# Reshaping a nanobody interface on a DUF4160 protein

The surface this nanobody covers is made of a short strand, its neighbouring loops and one face of a helix, where leucines lie among charged side chains. It belongs to the target, a DUF4160 domain-containing protein from Pseudomonadota.

Target sequence: MPVLHKFKASRAVIYAGDHLLPHVHVFLSDGRECTVELDSLKLVGRITAREIRDELQWIEAHRAWLHDQWSRYNP

Starting nanobody: QLQLVESGGGLVQAGGSMRLSCAASGTGDFYLMGWHRQAPGKQRELVAKIVFDFTYYDDSVKGRFTISRDNTKNTVYLQMNSLKVEDTAVYYCAARDLDDPSAEYWGQGTQVTVSS

A model of the two together, with the target as the first chain:
Amino acid sequence: MPVLHKFKASRAVIYAGDHLLPHVHVFLSDGRECTVELDSLKLVGRITAREIRDELQWIEAHRAWLHDQWSRYNP
Amino acid sequence: QLQLVESGGGLVQAGGSMRLSCAASGTGDFYLMGWHRQAPGKQRELVAKIVFDFTYYDDSVKGRFTISRDNTKNTVYLQMNSLKVEDTAVYYCAARDLDDPSAEYWGQGTQVTVSS
């Protein structure tokens, strides 16, 4: 389970999954998690966009690279 | 109940300029605001968006269109310069809520027609 990027209190991870649109898991140090869909930035989980501003900005800034990572783990 | 309302569309000659506005009717903070468009017989496509401090433009409008927002009024603008006939479409405003991750809002659309 590769950690794609570490933030001050969270980390971004891509899992192998074959039935969903490209997305990233964001895990907070307090144990909460959510998913962020790469193209829509749709957020699912018990985490608000306000709480993960830096993560969302990083995801948008690296969208093309994240799509490449998704394709590697979800051929 | 929060709604997005577009304004500013209409008829303009090729080479002209037009400014679209989209205002939220209510209180809300958005991490994403943007514009999509749909030409007759085509799929809706992203034109431009603001995600926090980042802006994105489709290659077809880069350098001609500018997106901006006024957080004090919950309003997003699209300044469209050097308009082409190919820019003719219904333009839709969209937003995603900062505090409610399930909330996505769309406007009703405003027609932009560019004549040669």

All structures here are computational predictions, and each outcome is calculated from the modelled interface, not measured. Residues are numbered sequentially along each chain, without an antibody numbering scheme. Each design is built on the best so far, called the working design, and compared with it.

## CDR3 along the strand and the start of the helix

If Arg96Thr/Leu98Phe is made in the binder's CDR3, binding is predicted to be poorer. At the start, Arg96 hydrogen-bonds to the backbone of target Ser40, while Leu98 rests against target Ala49 and Arg50 and forms backbone hydrogen bonds with both. The variant cannot be placed reliably, and the pair does not tell us which substitution is responsible. Both are discarded.

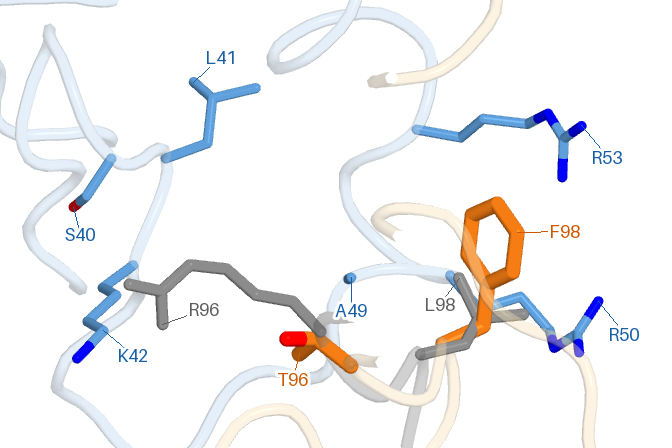
Arg96Thr/Leu98Phe near target Ser40, Lys42, Ala49 and Arg50, with old side chains in gray, new ones in orange and target residues in blue. Each close-up shows one of several predicted models, with close polar atoms joined by dashes; the discussion ignores those that don't recur across predictions.

With Leu98Ile alone, the nanobody is expected to bind less readily, so leucine stays. No dependable pose shows what becomes of the contacts with target Ala49 and Arg50. Isoleucine branches closer to the backbone, which may make it an awkward fit where the two main chains meet.

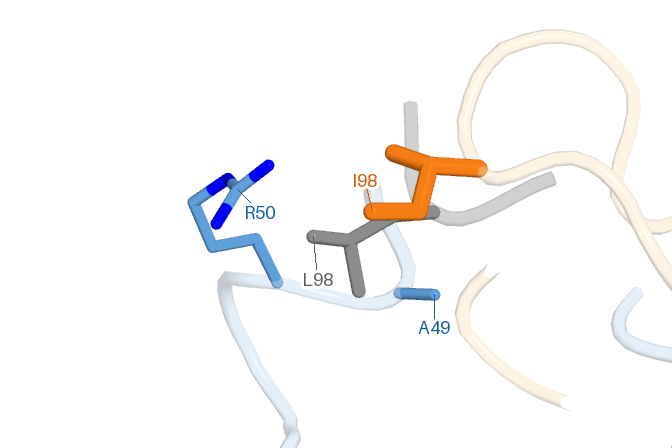
Leu98Ile beside target Ala49 and Arg50.

The Pro101Tyr variant appears, in the model, to bind more strongly, and it becomes the working design. Proline touches target Leu43, whereas tyrosine lies against target Arg46, Ile47 and Thr48. Binder Asp99 also gains packing against target Arg50. The benefit may come from the new contacts, from releasing proline's constraint on the loop, or from both.

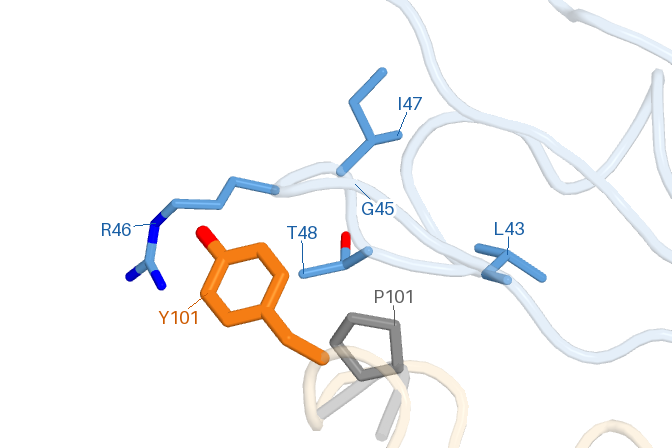
Pro101Tyr with target Leu43, Arg46, Ile47 and Thr48.

If Arg96Tyr is introduced, predicted binding is far poorer, and arginine is retained. It bonds to the backbone of target Ser40 and leans on target Lys42, while the variant has no trustworthy placement. A rigid ring probably cannot imitate arginine's long, flexible reach.

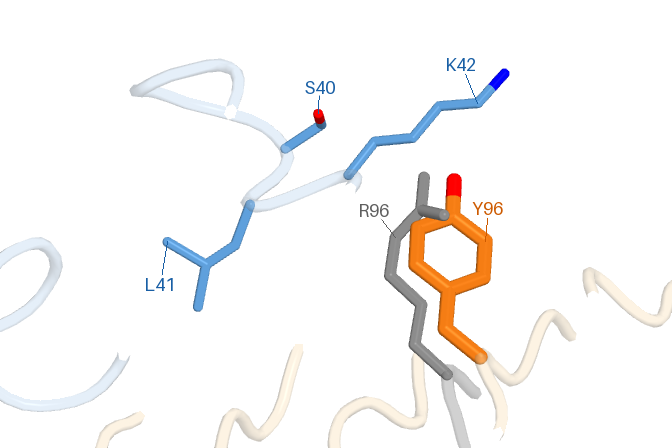
Arg96Tyr beside target Ser40, Leu41 and Lys42.

## CDR2 on the helix, CDR3 beside the strand

Carrying Phe54Val/Tyr56Thr in CDR2, the nanobody is predicted to bind more readily, and both substitutions are kept. Val54 preserves phenylalanine's contacts with target Glu60 and Ala61 and adds Gln57. Thr56 exchanges tyrosine's packing against target Arg63 for a hydrogen bond to Glu60. Nearby, binder Val51 now reaches target Leu56. Smaller side chains may let the loop settle closer to the helix, though neither can be credited alone.

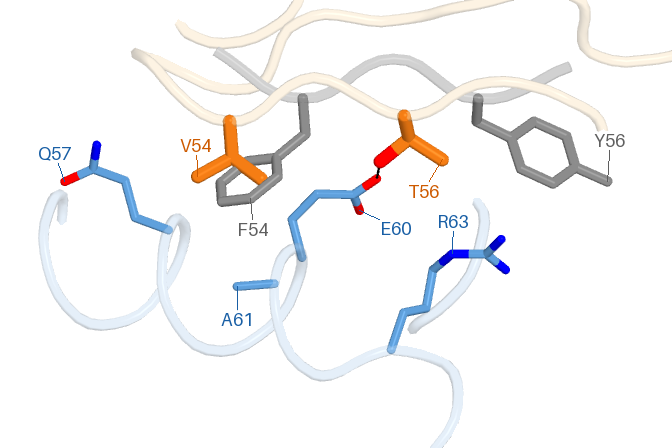
Phe54Val/Tyr56Thr against target Gln57, Glu60, Ala61 and Arg63.

The Thr56Lys/Arg96Asp variant is computed to bind far less strongly than the working design and is dropped. It replaces the side chains that hydrogen-bond to target Glu60 and Ser40, and no reliable pose emerges. Lysine might seem a natural partner for a glutamate, but its effect cannot be separated from the charge reversal at binder position 96.

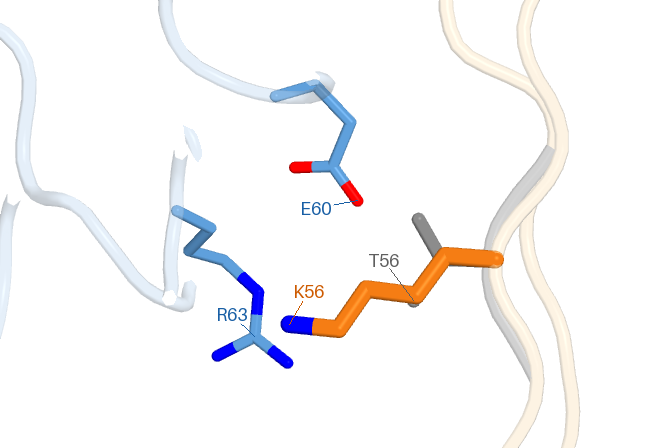
Thr56Lys near target Glu60 and Arg63, with the variant laid onto the earlier design's pose.

## CDR1 between strand and helix

If Leu32Ile is made in CDR1, binding is expected to weaken, so leucine remains. Both isomers touch target Leu41, but packing is lost elsewhere, between binder Lys49 and target Glu60 and between binder Val51 and target Leu56. The altered branching may shift how CDR2 meets the helix.

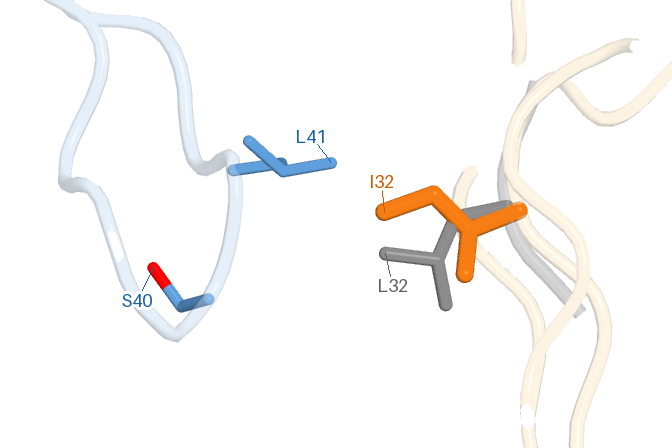
Leu32Ile next to target Ser40 and Leu41.

Given Asp29Glu, the nanobody is predicted to bind much as before, and the working design stands. Either acid forms a salt bridge with target Arg50, suggesting that this flexible partner accommodates both lengths.

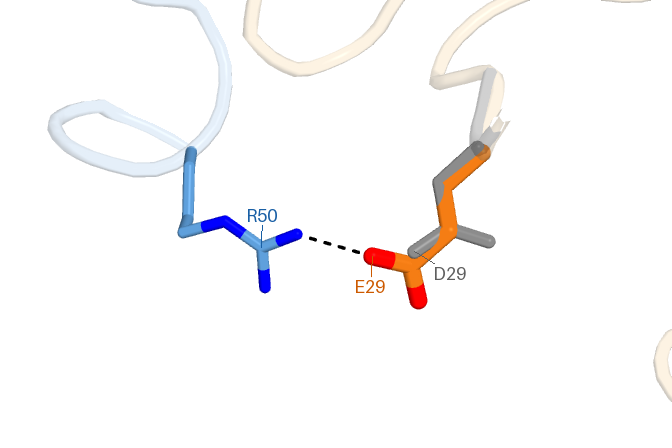
Asp29Glu with target Arg50.

## CDR3 from the helix tip to the strand edge

The Leu98His variant seems, by prediction, to bind far less strongly and is set aside. Histidine still touches target Ala49 and Arg50, but the backbone hydrogen bonds to both disappear, and binder Tyr101 loses contact with target Arg46 and Ile47. A side-chain substitution can thus cost main-chain bonds, here perhaps because the polar ring seats the loop differently.

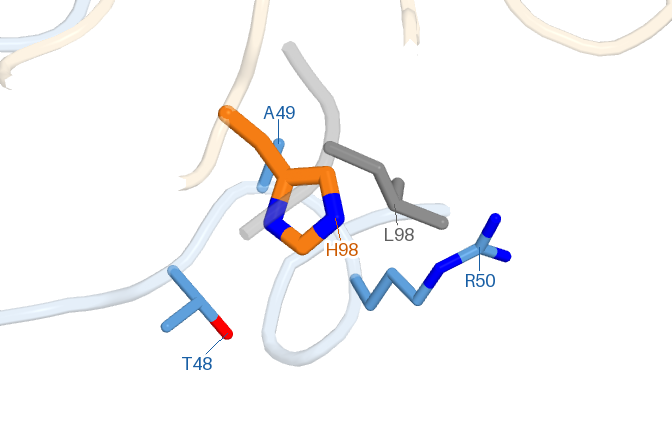
Leu98His beside target Thr48, Ala49 and Arg50.

If Leu98Trp is made instead, modelled binding is again far poorer, and leucine stays. Tryptophan keeps both backbone bonds and even reaches target Arg53, yet binder Tyr31, Lys49 and Val51 lose packing against target Leu43, Glu60 and Leu56, respectively. Its bulk may win a local contact at the expense of the wider fit.

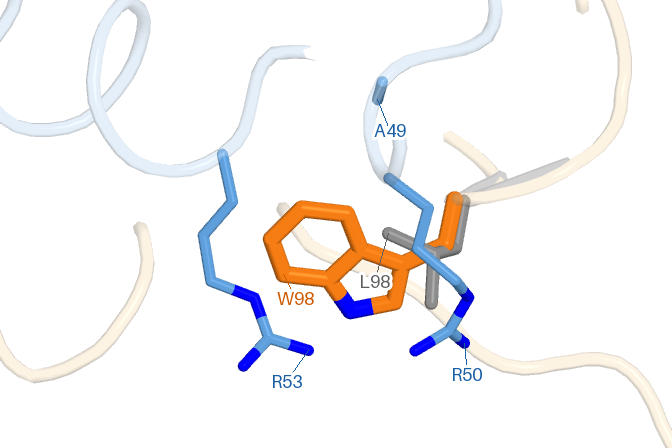
Leu98Trp with target Ala49, Arg50 and Arg53.

With Tyr101Gly, the nanobody is expected to bind more readily, and this becomes the working design. The ring's contacts with target Arg46, Ile47 and Thr48 vanish, but binder Gly101 and Ser102 both form backbone hydrogen bonds with target Leu43. Glycine's flexibility plausibly lets the loop lie along the strand, outweighing the lost ring and some lost CDR1 packing.

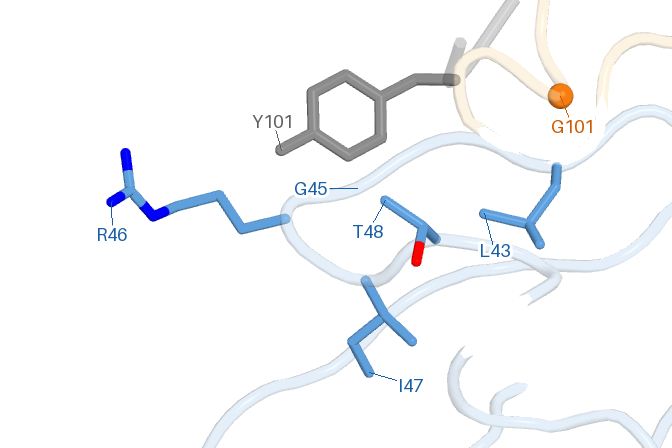
Tyr101Gly with target Leu43, Arg46, Ile47 and Thr48.

## CDR1 and the target's leucines

The Tyr31Gln variant is predicted to bind far less strongly than the working design and is not kept. Binder Tyr31 spans strand and helix, hydrogen-bonding to the backbone of target Leu41 while resting against Ala49 and Leu56. Glutamine, although capable of hydrogen bonding, retains only the Ala49 contact.

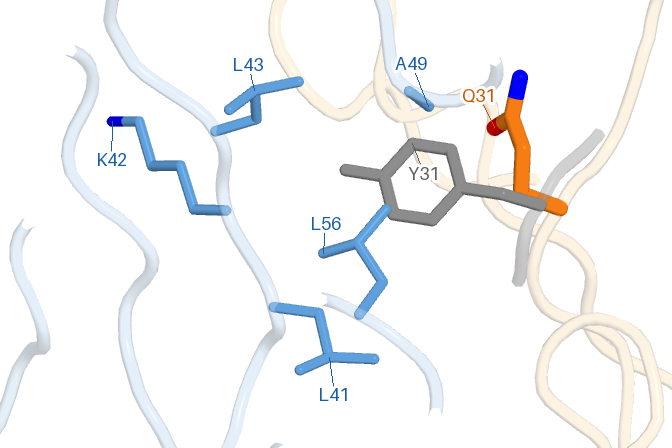
Tyr31Gln among target Leu41, Leu43, Ala49 and Leu56.

If Tyr31Val is made, computed binding is also far poorer, so tyrosine remains. Valine only grazes target Ala49 and, as with glutamine, binder Lys49 loses its bond to the backbone of target Asp39. Together these designs suggest that neither polarity nor hydrophobicity is enough: the site seems to need a ring with a hydroxyl at its tip.

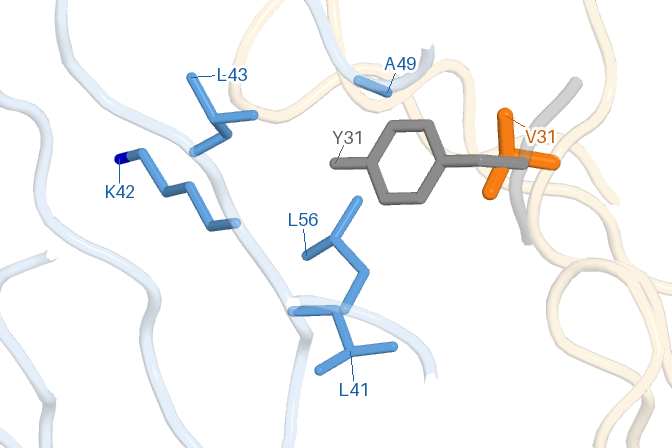
Tyr31Val among target Leu41, Leu43, Ala49 and Leu56.

## CDR3 and the target's backbone

Bearing Gly101Tyr/Ser102Asp, the nanobody is modelled to bind less readily, and the pair is discarded. Tyrosine returns to target Arg46, Ile47 and Thr48, and aspartate forms a salt bridge with target Lys42, but both backbone bonds to target Leu43 are gone. The new side-chain contacts apparently do not repay that loss.

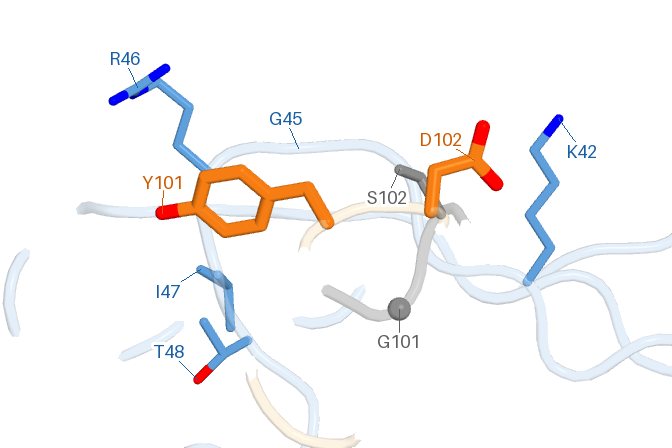
Gly101Tyr/Ser102Asp near target Lys42, Arg46, Ile47 and Thr48, with the old binder laid onto the new pose.

The Arg96Phe variant appears in the prediction to bind far less strongly, so arginine stays. Phenylalanine lies against target Leu41 and Lys42 but cannot supply the hydrogen bond to Ser40. Binder Glu104 gains a salt bridge with target Lys42, while CDR2 loses some packing on the helix. As with tyrosine, a ring seems a poor replacement for arginine's reach and polar tip.

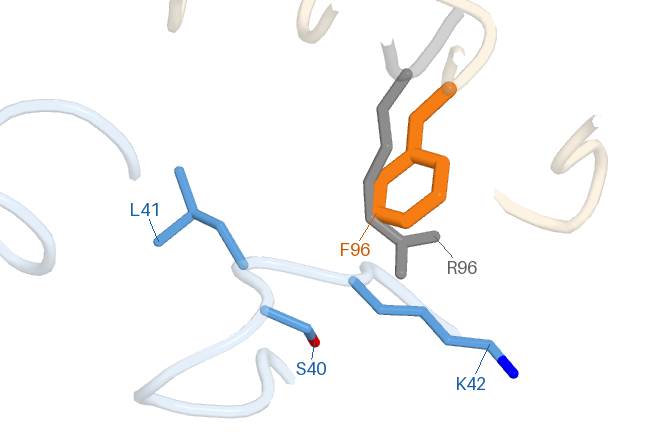
Arg96Phe beside target Ser40, Leu41 and Lys42.

If Leu98Phe is made on its own, binding is predicted to be poorer, and the working design is unchanged. The ring touches target Ala49 and Arg50 but keeps a backbone bond only to Ala49, and binder Asp53 loses its salt bridge with target Arg53. Leucine's particular shape seems to matter more than hydrophobic area.

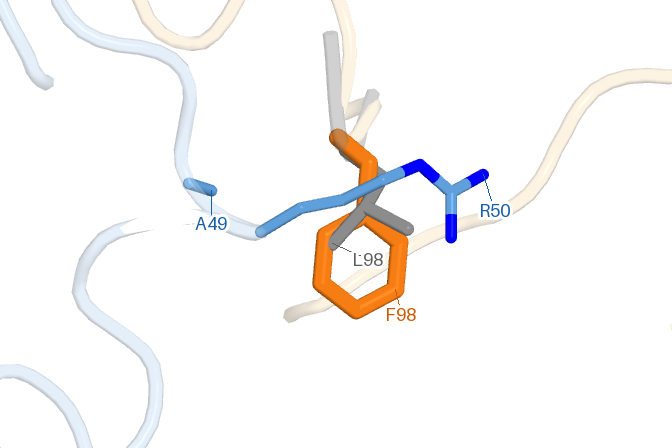
Leu98Phe beside target Ala49 and Arg50.

## The interface as a whole

The best design overall carries Phe54Val/Tyr56Thr/Pro101Gly. It is predicted to bind far better than the starting nanobody, with moderate confidence in the modelled interface.

Final sequence: QLQLVESGGGLVQAGGSMRLSCAASGTGDFYLMGWHRQAPGKQRELVAKIVFDVTTYDDSVKGRFTISRDNTKNTVYLQMNSLKVEDTAVYYCAARDLDDGSAEYWGQGTQVTVSS

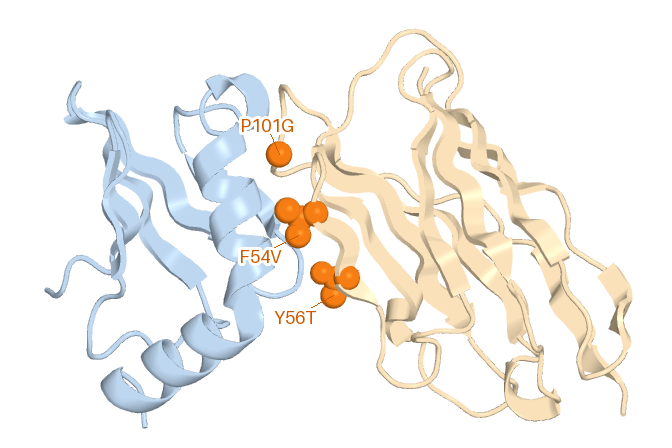
The whole final complex, with the target in pale blue, the binder in pale orange and side chains that differ from the start as orange spheres.

The predictions favor a binder that hydrogen-bonds to this target's backbone. Binder Tyr31 and Arg96 do so at target Leu41 and Ser40, and Leu98 pairs its main chain with target Ala49 and Arg50. A flexible glycine at binder position 101 appears to let it and Ser102 pair with target Leu43.

On the helix, the favored binder combines compact Val54 with polar Thr56. It also retains hydrophobic Val51 and Phe52 against target Leu56, and salt bridges from Lys49 and Asp53 to target Glu60 and Arg53, although these four binder positions go untested. Binder position 29 accepts either acid, while 32 prefers leucine to isoleucine.

The predictions disfavor shortening binder Tyr31, replacing Arg96 with a ring, and putting a ring or a beta-branched side chain at position 98. They also caution against adding a local contact at the cost of backbone bonds or packing on the helix.